Engineer: The target is a bacterial cyclophilin-like domain-containing protein, possibly just one domain of it: MGCAPHSTEPNPAESTENIAAMPAPAPQNSREDTANQISIRAGETVFTATLADNSSAQALKDLLRAGPLTVDLHDYNNMEKVGTLGTTLPENDERITTGPGDLILYQGNSLCIYYDTNTWDFTRLGKINGVTQAELKQALGEGDISVTLELLIPQ

The starting design is a 93-residue minibinder: MSEEEIYEGFKEIMKPLKDLPEIVREVYEEIKEAKDADEVRDVLQKYAKEVKGDKEASMAFKLVLRQLIKATGDEEKAVELAKLFFARYLEEQ

Here is the predicted structure of the unmutated complex.
């Protein structure tokens, strides 16, 4: 037979023991992702990149706190774009095999954007997010190009 | 690619080093004993740092083994060719 349910309302509002749910560190994850993100503008294309966790990348980040940084890049052997930062940053060289999107500090004073492989002692500055070699080559072109690096501010 | 075509590419990379024959000879004397690609890189790194003020020469050392690996598709073969090509390059100078 049909039941007439008693409307005994559970009080979901009073059983919200949200207090046992410690504050999530979710803002920490967002802050860390945002704090280590930069943009790289090449002509009409804008990439985002994630900075490495080292003193070299921190020094680059410190430079960018003062404003956007423009670097004049030259193509080297159809493998990378390279240009002077105009200053010397701390080095943290390791044997690295590069790939598309790798951001390298070379000899303390040069920014390299790799779009091909090379194994050498490099300092990693970061990596361009989610990029293919073809996308990089199309955006950077075959010749000289100026790129502008800037801290990526959430919102 | 034939070995001769690869050697022509090697010579092109070596152009910035044409006025540094003593350095090139020292590189050869060390890499001829190298056991693998990393040992060759260690030697090339050492000399790339030594000529650091000559950016084109330093970059040549950064590229030379990499280009041999790319041309052969095989690190072991590239190491063998590096030894042969440095020796041949010095003989032809």
């Amino acid at each position: 037979m049909g039941c007439a349910p008693h409307s005994t309302e559970p009080n979901p509002a009073e059983s919200t023991e949200n207090i046992a749910a410690m504050p999530a560190p979710a803002p920490q994850n967002s802050r860390e992702d945002t704090a280590n993100q930069i943009s790289i503008r090449a002509g009409e294309t804008v990439f985002t990149a994630t900075l490495a966790d080292n003193s070299s990348a921190q020094a680059l980040k410190d430079l960018l706190r003062a404003g956007p940084l423009t670097v004049d890049l030259h193509d080297y052997n159809n493998m990378e774009k390279v240009g002077t930062l105009g200053t010397t940053l701390p080095e943290n060289d390791e044997r690295i095999t590069t790939g598309p999107g790798d951001l390298i500090l070379y000899q303390g004073n040069s920014l390299c954007i790799y779009y091909d492989t090379n194994t050498w002692d490099f300092t990693r500055l970061g990596k361009i997010n989610g990029v293919t070699q073809a996308e990089l080559k199309q955006a950077l072109g075959e010749g000289d190009i100026s790129v502008t690096l800037e801290l990526l501010i959430p919102q | 690619m034939s070995e001769e075509e690869i050697y022509e590419g090697f010579k092109e990379i070596m152009k910035p080093l044409k006025d540094l024959p003593e350095i090139v000879r020292e590189v050869y004397e060390e890499i001829k004993e190298a056991k693998d690609a990393d040992e060759v890189r260690d030697v090339l790194q050492k000399y790339a740092k030594e000529v650091k003020g000559d950016k084109e020469a330093s970059m040549a050392f950064k590229l030379v083994l990499r280009q041999l690996i790319k041309a052969t598709g095989d690190e072991e073969k590239a190491v063998e060719l590096a030894k042969l090509f440095f020796a041949r390059y010095l003989e032809e100078q």

How does it sit?

Analyst: Mainly with its third and fourth helices against the target's strands and nearby loops. Helix 3 meets target Arg95 and the stretch from Thr119 to Asp121. Helix 4 lies against target Tyr76, Met79, Tyr106 and Trp120, with salt bridges to Glu80 and Asp116. Every structure and binding outcome here is computed, not measured.

Engineer: The first trial changes binder Arg41 to Ala and Lys55 to Tyr. Arg41, in helix 3, rests against target Arg95 and Thr119 and hydrogen-bonds to the Thr119 backbone. Lys55, in helix 4, grazes target Gln107 and Asn109. What happens?

Analyst: The pair is predicted to weaken binding greatly. Ala41 loses the hydrogen bond, Tyr55 makes only glancing contacts, and binder Asp38 loses its salt bridge to target Arg95. Removing the arginine may be the cause, but neither change is isolated.

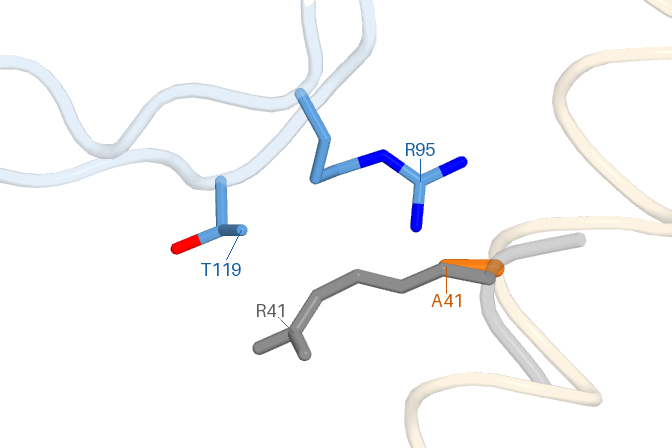
Binder Arg41 to Ala, with the old side chain gray, the new one orange, and target Arg95 and Thr119 blue. Throughout, dashed lines are the polar contacts of just the one model drawn; the text goes by what most predictions agree on, which may be fewer bonds.

Engineer: What about binder Ser58 to Gly, in helix 4? The serine hydrogen-bonds to target Gln107.

Analyst: That is expected to enhance affinity, and it becomes the running best. Gly58 only brushes target Tyr106. Binder Gln45 gains a hydrogen bond to the backbone of target Asp121, and binder Glu56 replaces the Met59 backbone in bonding to target Tyr76. Removing the side chain may let the helices settle differently.

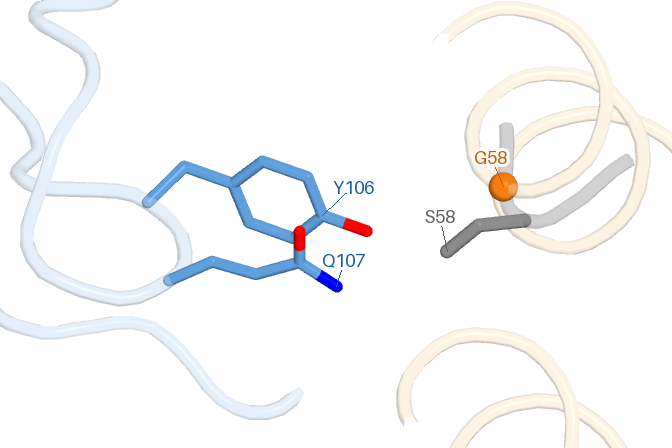
Binder Ser58 to Gly, with target Tyr106 and Gln107.

Engineer: And binder Arg41 to Lys? The arginine now touches target Arg95, Thr119 and Trp120, and still bonds to the Thr119 backbone.

Analyst: It scores far below the running best. Lysine keeps the hydrogen bond but loses contact with target Arg95. Arginine's flat guanidinium group may pack usefully there despite the like charges, which would also fit the alanine result.

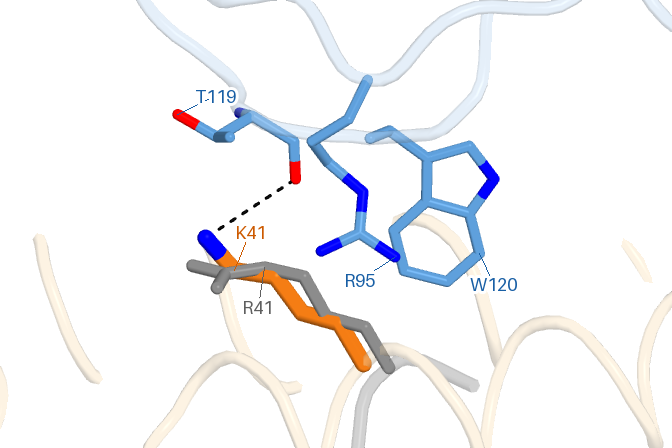
Binder Arg41 to Lys, with target Arg95, Thr119 and Trp120.

Engineer: Binder Asp38, in helix 3, forms a salt bridge with target Arg95. How does Asp38 to Tyr fare?

Analyst: It is predicted to diminish binding. Tyrosine lies against target Arg95, while binder Arg41 loses its contact there. A neutral ring seems a poor substitute for the charge pair.

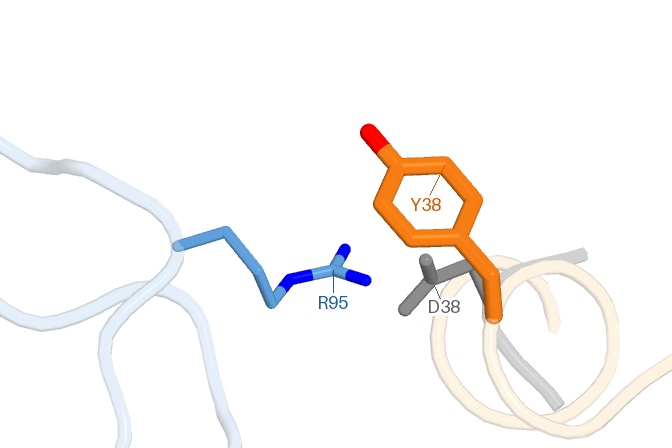
Binder Asp38 to Tyr, beside target Arg95.

Engineer: Next is binder Leu63 to Gln, in helix 4. The leucine currently sits against target Asn77.

Analyst: This is predicted to strengthen binding, so Gln63 joins Gly58 in the running best. Glutamine contacts target Tyr76 and hydrogen-bonds to Asn77 and Glu80, while binder Glu56 also settles against that tyrosine. The amide probably satisfies polar groups that leucine cannot.

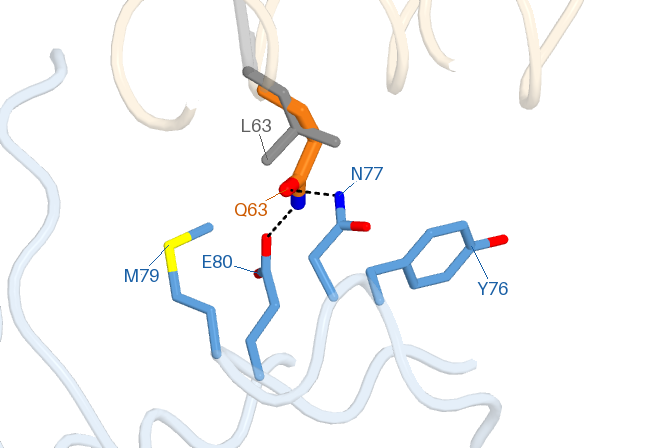
Binder Leu63 to Gln, with target Tyr76, Asn77, Met79 and Glu80.

Engineer: So binder Glu56, in helix 4, both touches and hydrogen-bonds to target Tyr76. What does Glu56 to Met do?

Analyst: It is expected to reduce affinity sharply. Methionine finds no lasting contact, and binder Arg66 switches its salt bridge from target Asp116 to Glu80. The likely cost is losing a good hydrogen-bond acceptor for the tyrosine.

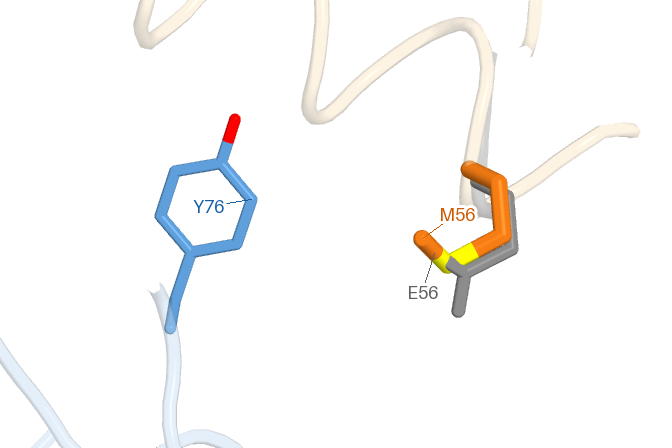
Binder Glu56 to Met, beside target Tyr76.

Engineer: Binder Gln45, in helix 3, touches and hydrogen-bonds to target Trp120 and Asp121, including the Asp121 backbone. What about Gln45 to Asn?

Analyst: That design is expected to be a weaker binder. Asparagine keeps everything except the backbone bond. Being a carbon shorter, it probably cannot reach.

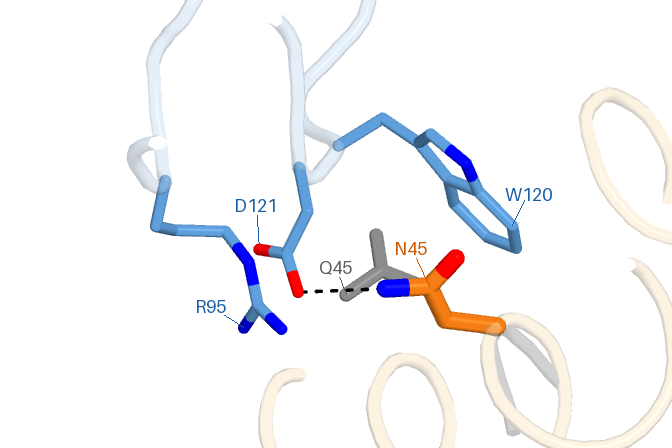
Binder Gln45 to Asn, with target Arg95, Trp120 and Asp121.

Engineer: And binder Phe61 to Tyr, in helix 4? The phenylalanine only skims target Trp120.

Analyst: It scores far below the running best. Tyrosine has equally little contact, yet binder Glu56 lets go of target Tyr76, and binder Gln63 loses its bond to target Asn77. The ring's own contacts don't explain this; perhaps the added hydroxyl disturbs how the helix sits.

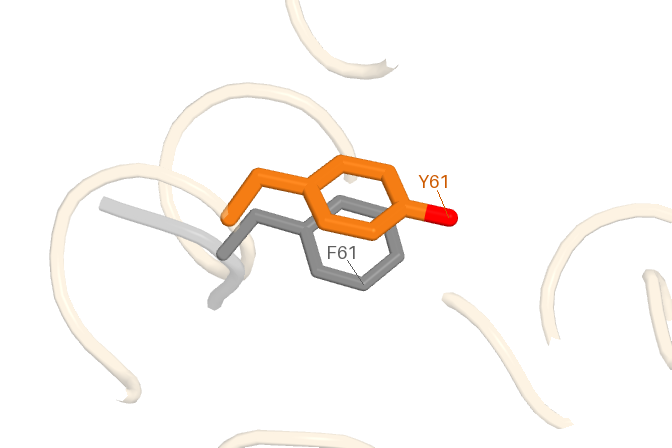
Binder Phe61 to Tyr, with no target residue near enough to draw.

Engineer: This trial pairs binder Leu17 to Ala with Arg66 to Gln. Leu17, in helix 1, has no stable target contact. Arg66, in helix 4, touches target Met79 and Asn118, forms a salt bridge with Asp116 and bonds to the Thr117 backbone.

Analyst: Together they are predicted to boost binding, and both enter the running best. Ala17 stays off the interface. Gln66 gives up the salt bridge but lies against target Met79, Thr117 and Asn118, hydrogen-bonding to Thr117. Binder Met59 gains contact with target Tyr106, and the backbone of binder Lys62 bonds to target Asn118. A closer fit of helix 4 is plausible, though neither change can take the credit alone.

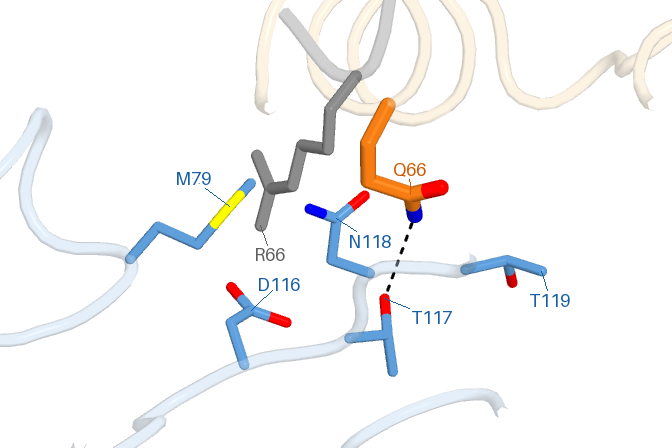
Binder Arg66 to Gln, with target Met79, Asp116, Thr117 and Asn118.

Engineer: Binder Lys52, in a loop, leans on target Gln107. What comes of Lys52 to Arg?

Analyst: Predicted binding is about the same, so the running best keeps lysine. Arginine hardly reaches target Gln107, suggesting that this contact matters little.

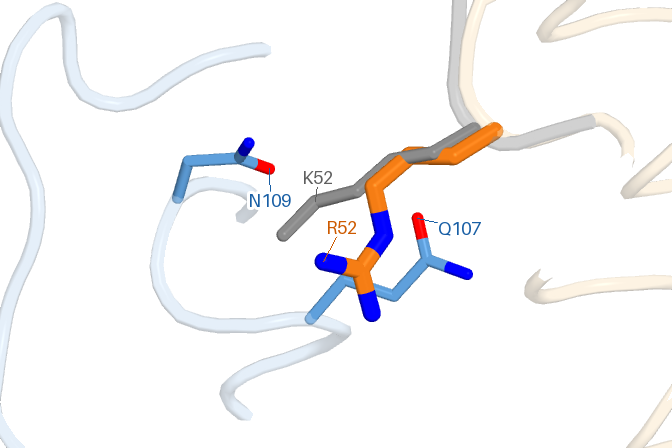
Binder Lys52 to Arg, with target Gln107 and Asn109.

Engineer: Next is binder Lys62 to Gly, in helix 4. The lysine pairs with target Glu80, lies against Tyr106, Trp120 and Phe122, and bonds through its backbone to Asn118.

Analyst: A large reduction in affinity is expected. Of those contacts, only the backbone bond survives. Despite new hydrogen bonds elsewhere, binder Gln45 and Glu56 lose theirs to target Asp121 and Tyr76, respectively. Lysine apparently supplies both a hydrocarbon stem for the aromatic rings and a charge for the glutamate.

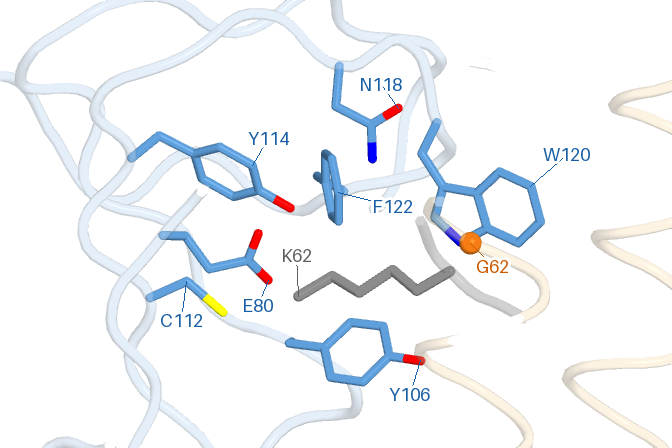
Binder Lys62 to Gly, with target Glu80, Tyr106, Trp120 and Phe122.

Engineer: What about binder Gln45 to Asp with Glu56 to Phe? Gln45 bonds to target Trp120 and Asp121, and Glu56 to target Tyr76.

Analyst: The result is expected to be a much weaker binder. Asp45 holds on to target Trp120 but loses the bonds to Asp121 and puts a like charge beside it. Phe56 touches target Tyr76 without a hydrogen bond. Either change could hurt, given the earlier trials at these positions.

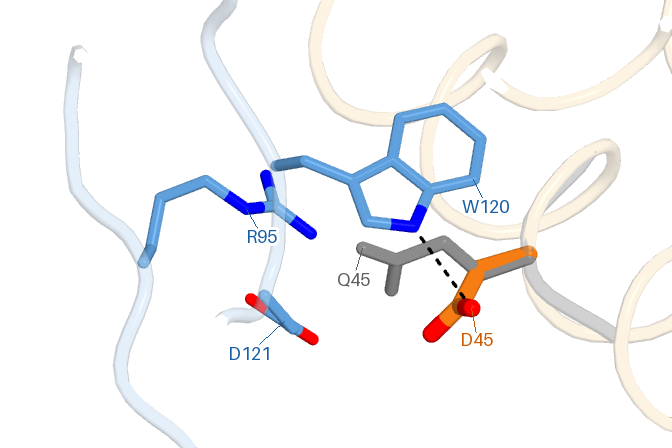
Binder Gln45 to Asp, with target Arg95, Trp120 and Asp121.

Engineer: Now take binder Lys52 to Ser with Lys70 to Asn. Lys52 touches target Gln107, and Lys70, in helix 4, forms a salt bridge with target Asp116.

Analyst: This scores about level with the running best, and neither change is kept. Ser52 just grazes target Gln107, Asn70 just grazes target Met79, and binder Gln66 loses its bond to target Thr117. The salt bridge appears dispensable, as surface charge pairs competing with water often are.

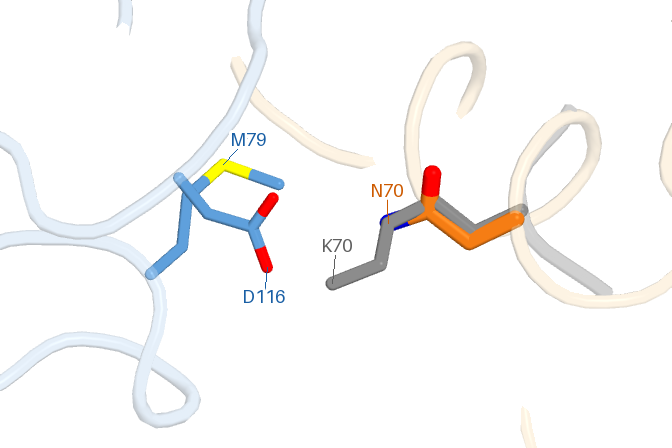
Binder Lys70 to Asn, with target Met79 and Asp116.

Engineer: Binder Gln63 now touches target Tyr76 and Met79, and bonds to Asn77, Glu80 and the Tyr76 backbone. How does Gln63 to Glu do?

Analyst: It is predicted to weaken binding. Glutamate keeps the packing, but hydrogen-bonds only to target Asn77 and brings a negative charge near Glu80. The shape is nearly unchanged, so repulsion and the missing hydrogen-bond donor are the likely causes.

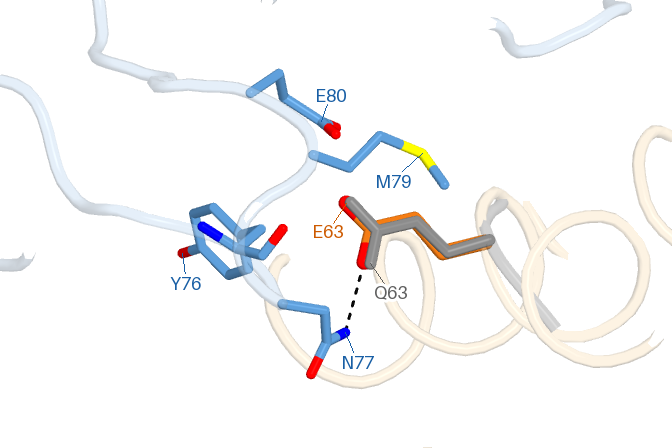
Binder Gln63 to Glu, with target Tyr76, Asn77, Met79 and Glu80.

Engineer: And binder Gln63 to Phe, starting from those same contacts?

Analyst: That is expected to reduce affinity. The ring spreads across target Tyr76, Met79, Glu80, Tyr114 and Asn118 without hydrogen-bonding. Binder Glu56 and Met59 also come away from target Tyr76 and Tyr106, respectively. Broader packing does not seem to make up for the amide's bonds.

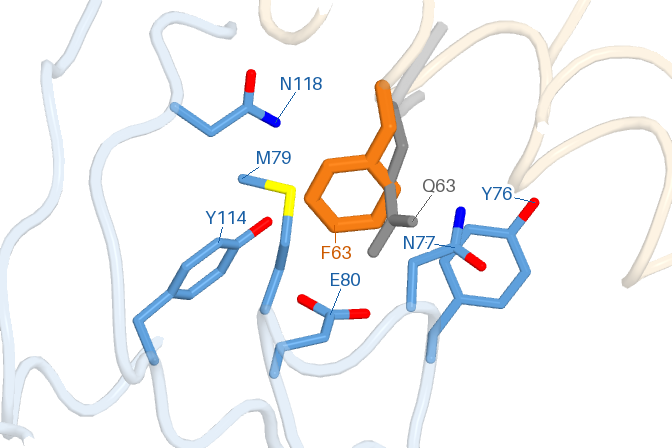
Binder Gln63 to Phe, with target Tyr76, Met79, Glu80, Tyr114 and Asn118.

Engineer: What about binder Lys62 to Leu, where lysine pairs with target Glu80 and lies among the aromatic rings?

Analyst: It is predicted to diminish binding greatly. Leucine still touches target Tyr106, Trp120 and Phe122, but the salt bridge is gone. Taken with glycine, this suggests that filling the space is not enough without the positive charge.

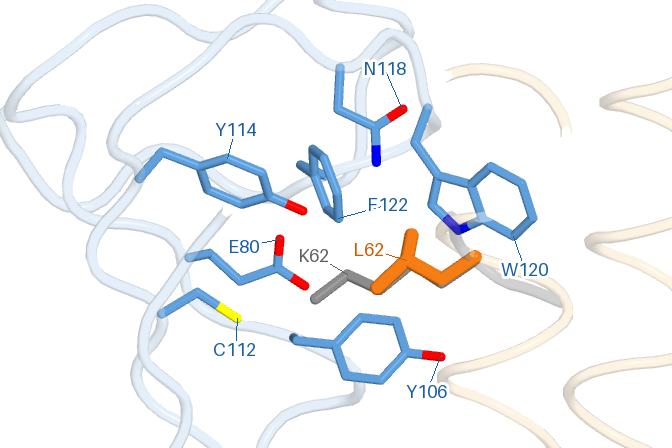
Binder Lys62 to Leu, with target Glu80, Tyr106, Trp120 and Phe122.

Engineer: This trial combines binder Lys52 to Arg and Gln63 to Ile. Lys52 rests on target Gln107, and Gln63 bonds to target Tyr76, Asn77 and Glu80.

Analyst: The combination scores below the running best. Arg52 makes no lasting contact. Ile63 touches target Tyr76, Asn77 and Met79 without hydrogen bonds, though binder Gln67 gains a bond to target Asn77. Since Lys52 to Arg alone makes little difference, losing the amide at 63 is the likelier cause.

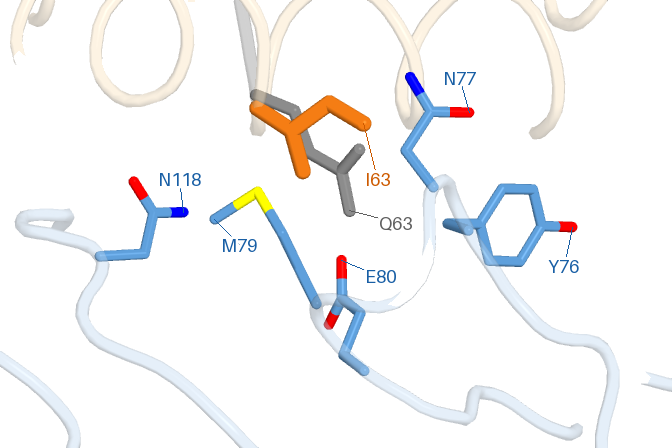
Binder Gln63 to Ile, with target Tyr76, Asn77, Met79 and Glu80.

Engineer: And binder Asp38 to Glu with Glu56 to Asp? Asp38 pairs with target Arg95, while Glu56 touches and bonds to target Tyr76.

Analyst: Expected affinity is essentially unchanged, and the running best stands. Glu38 keeps the salt bridge, and Asp56 keeps the hydrogen bond without the packing. At both positions, the carboxylate seems to matter more than the length.

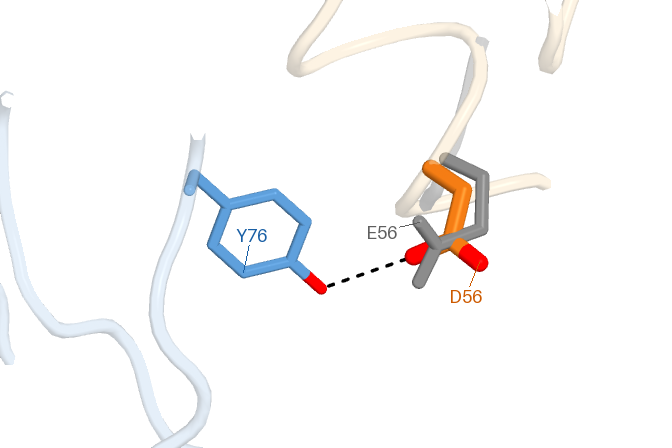
Binder Glu56 to Asp, beside target Tyr76.

Engineer: Which design comes out best overall?

Analyst: The one carrying Leu17 to Ala, Ser58 to Gly, Leu63 to Gln and Arg66 to Gln: MSEEEIYEGFKEIMKPAKDLPEIVREVYEEIKEAKDADEVRDVLQKYAKEVKGDKEAGMAFKQVLQQLIKATGDEEKAVELAKLFFARYLEEQ

It is expected to be a much stronger binder than the starting design, and its interface is predicted with confidence.

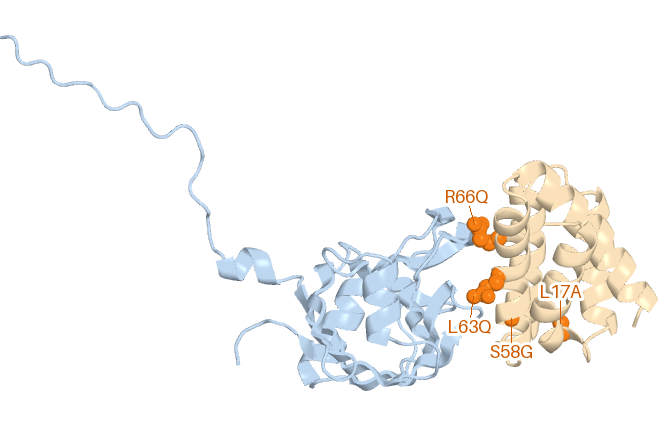
The final complex, with the target pale blue, the binder pale orange, and side chains that differ from the start as orange spheres.

Engineer: What does this target want from a binder?

Analyst: The predictions favor well-matched polar side chains around the target's aromatic residues. On binder helix 3, that means an acid at 38 for target Arg95, arginine at 41 against target Arg95 and Thr119, and glutamine at 45 to reach the backbone of target Asp121. On helix 4, they favor an acid at 56 for target Tyr76, lysine at 62 running past the rings to target Glu80, and glutamine at 63 to donate and accept hydrogen bonds. Glycine is preferred to serine at 58, and Gln66 with Ala17 is favored as a pair. Binder positions 52 and 70 appear tolerant.

The predictions argue against hydrophobic replacements at binder 38, 56, 62 and 63, even where packing is kept. They also disfavor shorter side chains at 41 and 45, tyrosine at 61, and acids placed beside target Glu80 or, less certainly, Asp121.